# A nanobody against a pyridoxamine 5'-phosphate oxidase domain protein

The starting design is a 119-residue nanobody: EVQLVESGGGVVQPGGSLRLSCAASGFTFSDRIMYWYRQAAGIERELIASISYDGRTAYVDSVKGRFTISRDNSENTMYLQMNSLRAEDTGLYYCATRGDPDAIPTAVWGQGTLVTVSS

Its target is a pyridoxamine 5'-phosphate oxidase N-terminal domain-containing protein from the Microgenomates group: MSNKERLFQFFSSHPLMVISTVDANGKPQSAVVGFGQTEKLELFFGTSNTTRKYKNLNANSHVAAVIGWEEATVQYEGEARELVPGEELEQYKEAYYTKSPSSRQFGELPDERFFLITPKWIRYTDVKTHEVFEITL

Folding the sequences together gives this model.
């Protein structure tokens, strides 16, 4: 199994991530979000348009995330873009709802907005075996 | 402690009316977007109406023109006026709000109030 395939499987088995965004003053802010993933290791998530992360990502697209924190952990850096209503968004939503059926209740709220994160750098660390690998994209 | 308590459900004939209430406590009600959901037996809850903190409303197509969502911020209460009720409106009606959307994706739900539309 390639390292990209291993990361995809790891993301598929993890429902939550910690996402970090940067405010207008350059200060980092973190929150837990549910997410979906693609075979290209993109991350999809929704958030209320009233949140700090929504405002931050509209001003600064740079994002960091942590996925997993028990037996293995992934450090993820990328750039977010807001997805507009349309066929592309609905395909990401359906894949995400398949992973996390309860997210459908949030995803259909009128204030929900959606982002796709394109990866730039990912590092995987297995706490038990001490295996480490990185992917630059 | 955030709490939401629905009331006003009951049995009504087709074409009848009911008014549901959602009493809220434990948070600043006037700053929150509030939602009504309904759940028919064997089906997932569906959003039917929302009202923003500044009073703007949205409805799903199946209830537009028949249901009216409103809020009274001085009483920490949201309402759903349901007119021209149909058998398919039968179900458990929940009020909801988001928890802290800057923290973790959670929802706060009431226990629900039952609406039965029967001939």
């Amino acid at each position: 199994m390639s390292n990209k395939e291993r990361l995809f499987q790891f993301f598929s088995s993890h429902p939550l991530m910690v996402i970090s965004t940067v405010d207008a003053n350059g200060k980092p802010q973190s929150a837990v979000v549910g997410f979906g993933q693609t075979e290209k290791l993109e991350l999809f998530f929704g958030t209320s348009n009233t949140t700090r992360k929504y405002k931050n990502l509209n001003a600064n697209s740079h994002v960091a995330a942590v996925i997993g924190w028990e037996e293995a952990t992934v450090q993820y850096e990328g750039e977010a873009r807001e997805l507009v209503p349309g066929e592309e968004l609905e395909q990401y939503k359906e894949a995400y709802y398949t992973k996390s059926p309860s997210s459908r209740q949030f995803g259909e709220l009128p204030d929900e907005r959606f982002f796709l994160i394109t990866p730039k750098w990912i590092r995987y660390t297995d706490v038990k075996t001490h295996e480490v690998f990185e992917i630059t994209l | 402690e955030v709490q939401l308590v629905e009331s006003g459900g009951g049995v009504v004939q087709p074409g009848g009316s009911l008014r549901l209430s959602c009493a809220a406590s434990g948070f600043t009600f006037s700053d929150r977007i509030m939602y009504w959901y309904r759940q028919a037996a064997g089906i997932e809850r569906e959003l039917i109406a929302s009202i923003s903190y500044d009073g703007r409303t949205a409805y799903v197509d199946s209830v537009k023109g028949r249901f009216t969502i409103s809020r009274d911020n001085s009483e920490n209460t949201m309402y759903l006026q349901m007119n021209s009720l149909r058998a398919e409106d039968t179900g458990l009606y929940y009020c909801a709000t988001r928890g802290d959307p800057d923290a973790i994706p959670t929802a706060v739900w009431g226990q629900g109030t039952l609406v039965t539309v029967s001939s």

The binder's CDR3 lies along target Val32, Val33 and the stretch from Thr51 to Lys53, and its Arg98 forms salt bridges with target Asp111 and Glu112. CDR1, CDR2 and part of the framework cover target Leu109 to Asp111. Numbering is sequential along each chain and follows no antibody scheme. All structures and outcomes here are computed, not measured.

## The hydrophobic patch and CDR3

Binder Tyr35, in CDR1, rests on target Leu109 and hydrogen-bonds to Asp111. What does Y35L do? Predicted affinity is much higher, and this mutant becomes the parent sequence, the reference for further edits. Leucine keeps the Leu109 contact without the hydrogen bond. Elsewhere, binder Ile33 and Arg98 gain packing on target Pro110 and Leu109, while binder Tyr37, Leu47 and Ala103 lose contacts, so the benefit may come from a resettled interface.

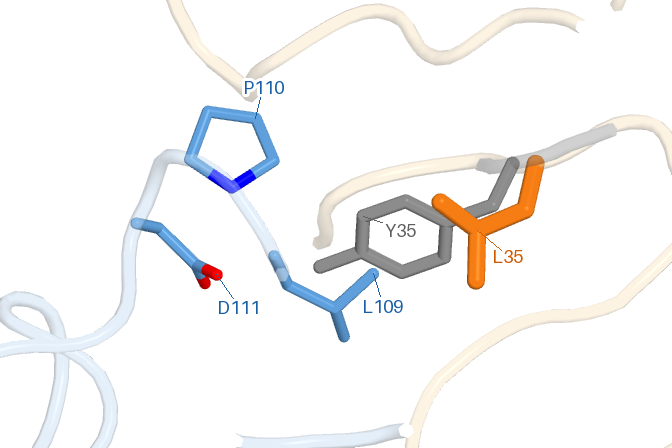
Y35L beside target Leu109, Pro110 and Asp111, with the old side chain gray, the new one orange and target residues blue. Throughout, dashed lines are the polar contacts of just the one model drawn; the description keeps to bonds found in a majority of the models.

In CDR3, Asp102 lies against target Thr51 and Arg52 and hydrogen-bonds to the latter's backbone. How does D102F fare? It is computed to be strongly unfavorable. No reliable binding pose emerges, plausibly because a bulky nonpolar ring cannot replace a carboxylate at this polar site.

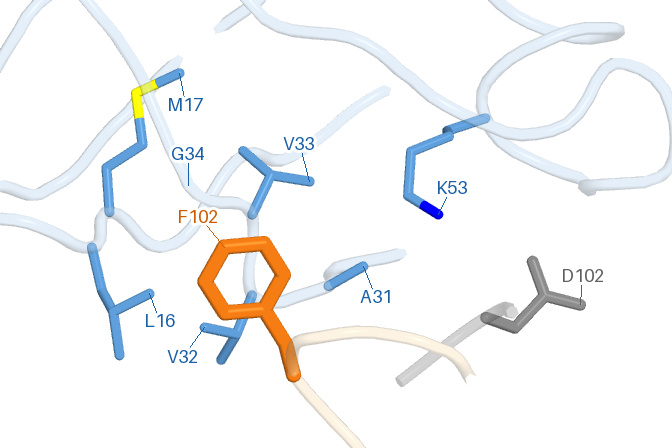
D102F laid onto the parent's pose, with target Leu16, Met17, Ala31 to Gly34 and Lys53.

Binder Thr106 only grazes target Phe106. What follows from T106V? The edit is expected to hurt badly, and the binder can no longer be placed with confidence. Valine merely swaps a hydroxyl for a methyl, and the faint original contact does not explain the result.

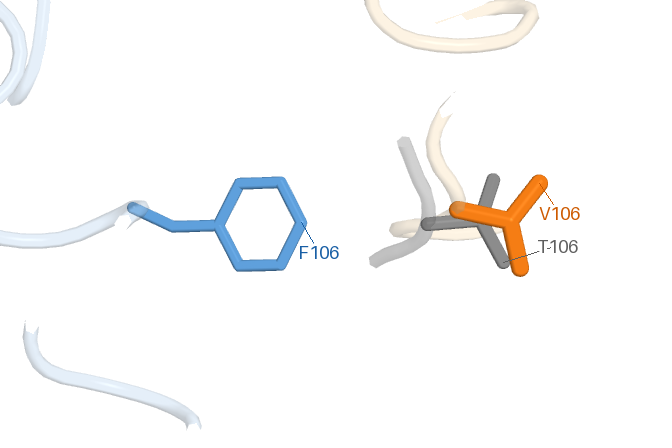
T106V beside target Phe106.

Next door, binder Ala107 brushes target Gln105 and Phe106. What about A107L? This mutant is predicted to bind far more tightly and is carried forward. Leucine settles against both helix residues, probably filling space that alanine leaves empty.

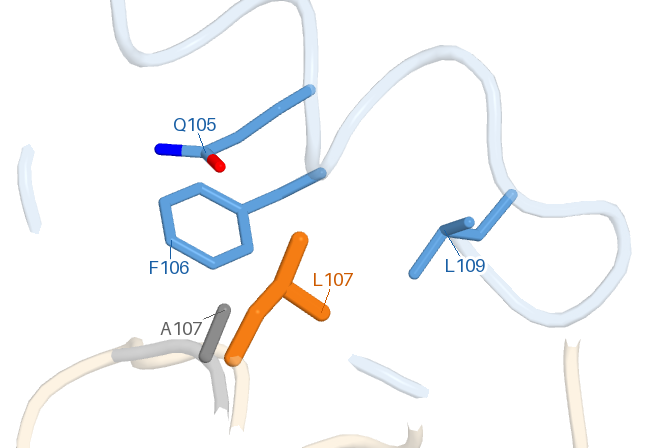
A107L with target Gln105, Phe106 and Leu109.

Binder Pro105 contacts target Phe106, while binder Leu107 contacts both it and target Gln105. How does P105K/L107V compare? Predicted affinity is much lower. Lysine keeps Phe106 and adds a salt bridge to target Glu112 and a hydrogen bond to the target's Gly46 backbone, while valine loses Gln105. Lost packing or loop rigidity may outweigh the new polar contacts, but the two edits cannot be separated.

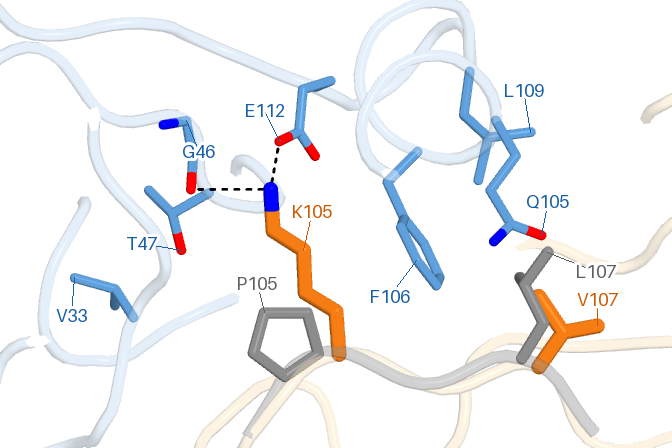
P105K/L107V among target residues including Gly46, Gln105, Phe106 and Glu112.

Binder Thr106 still just skims target Phe106. What if T106G removes its side chain? The mutant is predicted to bind more weakly. Glycine keeps the marginal contact, and binder Ala103 regains a backbone hydrogen bond with target Val32. Together with the valine result, this suggests that threonine supports the loop's shape.

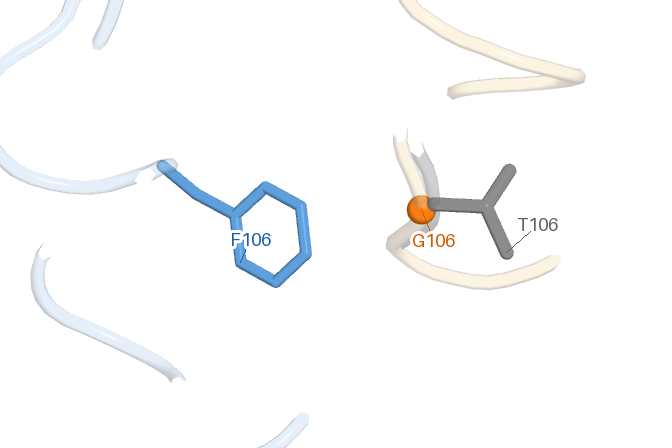
T106G beside target Phe106.

Back at binder Asp102, which still engages target Thr51 and Arg52, what does D102W bring? It is expected to hurt greatly. Tryptophan finds no stable contact, and binder Pro101 loses its backbone hydrogen bond to target Lys53. As with phenylalanine, a large aromatic group seems ill suited here.

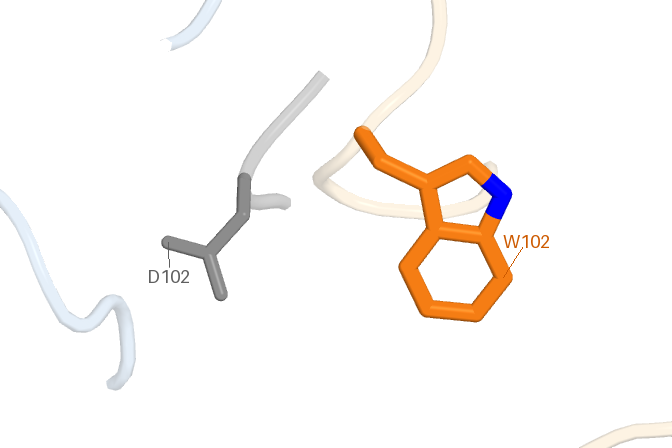
D102W with the old binder laid onto the new pose and no target residue near enough to draw.

## The target's loops and strand surface

Ser50, in CDR2, sits against target Pro110. How does S50V turn out? It is computed to be highly unfavorable. Valine touches the same proline, so the contacts offer no explanation, though a branched side chain may fit poorly.

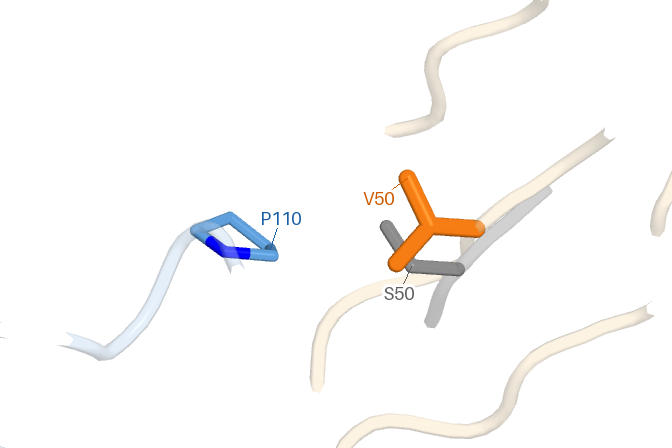
S50V beside target Pro110.

Binder Ile33, in CDR1, leans on target Pro110 and Asp111, and the backbone of binder Pro101 hydrogen-bonds to target Lys53. What is the effect of I33N/P101Q? Predicted affinity is lower. Asparagine trades the packing for a hydrogen bond to Asp111, and glutamine keeps the backbone bond. The cost could lie in reduced nonpolar contact, a looser CDR3, or both.

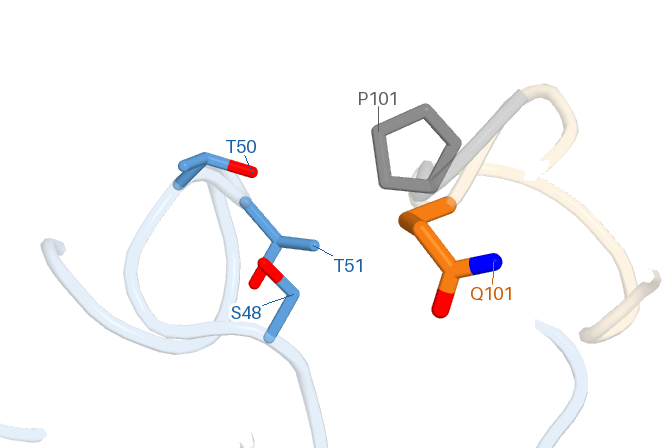
P101Q with target Ser48, Thr50 and Thr51.

Binder Leu35 touches target Leu109, and binder Ile104 touches target Leu16 and Val32. Where does L35Y/I104F land? It is predicted to bind more tightly and becomes the parent sequence. Tyrosine recovers its hydrogen bond to target Asp111, and phenylalanine covers the same strand residues as isoleucine. Among other shifts, binder Ile33 moves from target Pro110 to Thr50, and binder Ala103 again bonds to the Val32 backbone. Since leucine was favored earlier at position 35, fuller packing by phenylalanine is a plausible cause, but no mutant isolates it.

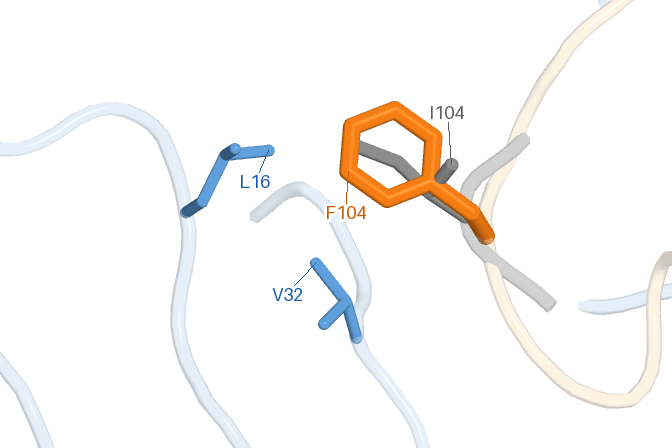
I104F with target Leu16 and Val32.

## The charged contacts and their nonpolar neighbors

Binder Arg98 lies against target Ser48 and pairs with Asp111 and Glu112. What happens with R98S? Predicted affinity is far lower, and the pose becomes uncertain. Short, neutral serine cannot form those salt bridges, which likely anchor CDR3.

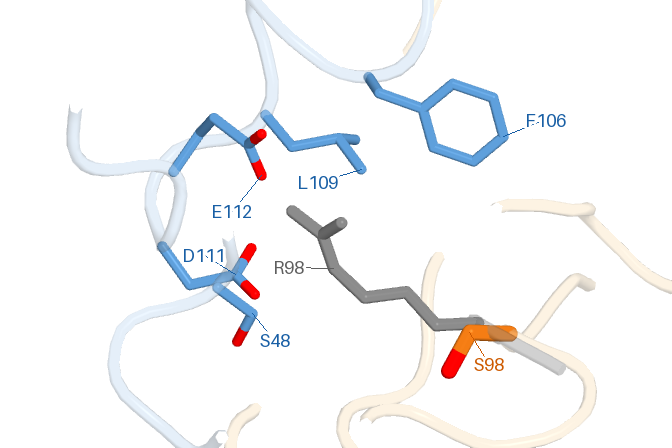
R98S with target Ser48, Phe106, Leu109, Asp111 and Glu112.

Binder Pro105 now nestles among target Val32, Val33 and Phe106. What does P105F make of this site? The edit is expected to hurt considerably. The ring keeps Val33 and Phe106 and reaches target Gly34, but leaves Val32. Proline's compact, rigid shape may matter more than added surface, which would also fit the mutant with lysine here.

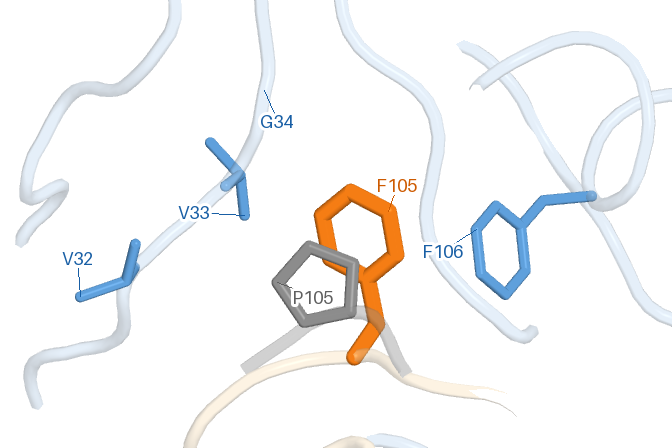
P105F with target Val32, Val33, Gly34 and Phe106.

With binder Tyr35 on target Leu109 and Asp111, and binder Asp102 on target Thr51 and Arg52, how does Y35L/D102A do? It is predicted to bind much more weakly. Leucine retains only Leu109, and alanine gives up aspartate's contacts for a light touch on target Ala31. The earlier losses at position 102 make D102A the likelier cause, although Y35L is not tested alone in this parent.

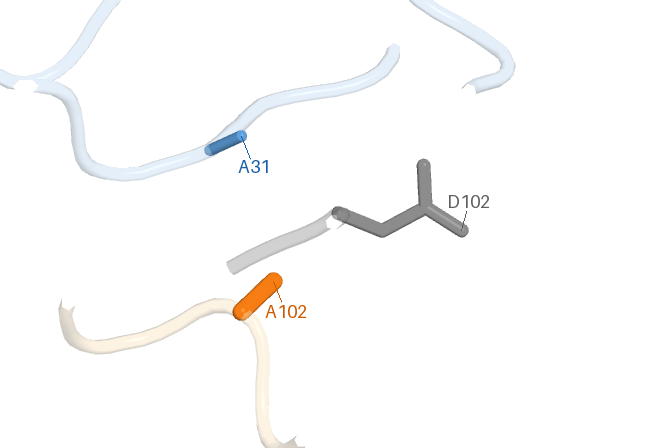
D102A near target Ala31, with the old binder laid onto the new pose.

Binder Leu107 rests on target Gln105 and Phe106. What comes of L107Y? It is computed to be very unfavorable, with no dependable pose. Tyrosine may be too large or too polar for a space that suits leucine.

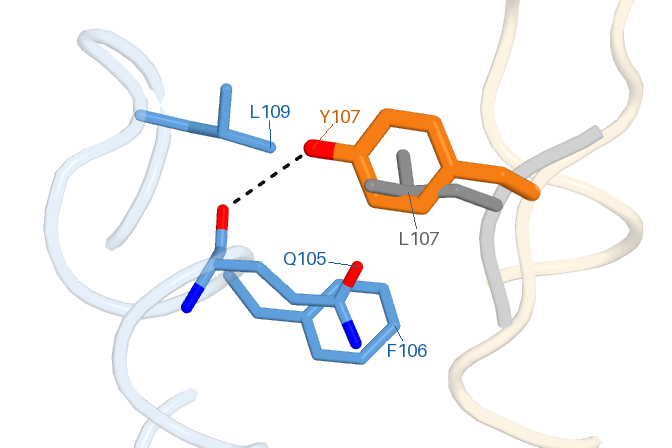
L107Y with target Gln105, Phe106 and Leu109.

Binder Tyr35 still meets target Leu109 and the acidic Asp111. How does Y35K behave? Predicted affinity is sharply lower, and no convincing complex forms. Lysine could in principle pair with Asp111, but leucine and tyrosine both offer Leu109 an uncharged packing surface, which appears to matter more.

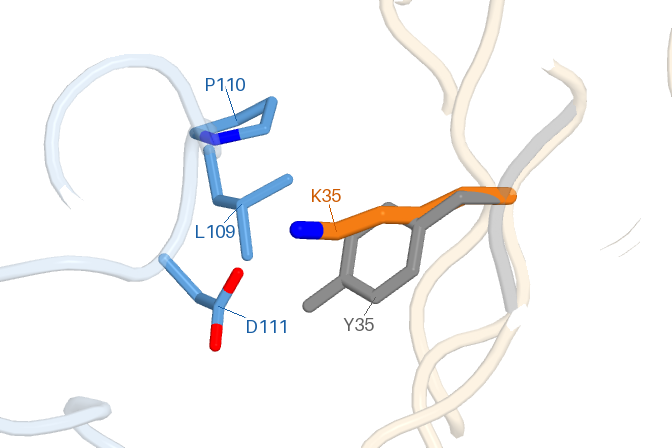
Y35K laid onto the parent's pose, with target Leu109, Pro110 and Asp111.

## The whole interface

The best design overall is the L35Y/I104F mutant: EVQLVESGGGVVQPGGSLRLSCAASGFTFSDRIMYWYRQAAGIERELIASISYDGRTAYVDSVKGRFTISRDNSENTMYLQMNSLRAEDTGLYYCATRGDPDAFPTLVWGQGTLVTVSS

With position 35 back to tyrosine, it differs from the start only by I104F/A107L. Its predicted affinity is much higher than the start's, and its interface is modelled with confidence.

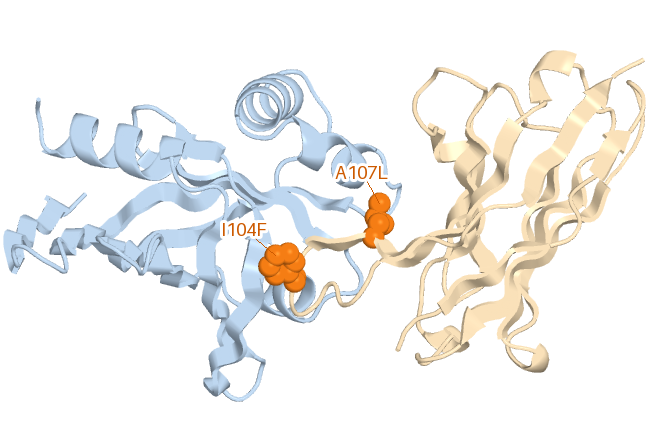
The final complex, with the target pale blue, the binder pale orange and side chains that differ from the start as orange spheres.

What, then, does this target want? The predictions favor two charged anchors in CDR3: Arg98 facing target Asp111 and Glu112, and Asp102 facing target Thr51 and Arg52. They also favor well-sized nonpolar side chains, with binder Phe104 on target Leu16 and Val32, binder Pro105 among target Val32, Val33 and Phe106, and binder Leu107 on target Gln105 and Phe106. Binder position 35 suits leucine or tyrosine against target Leu109.

On the binder, the predictions favor keeping Ser50 and Thr106 and, less certainly, Ile33 and Pro101. They argue against lysine at 35, aromatic rings at 102, 105 or 107, and giving up close packing for extra polar contacts.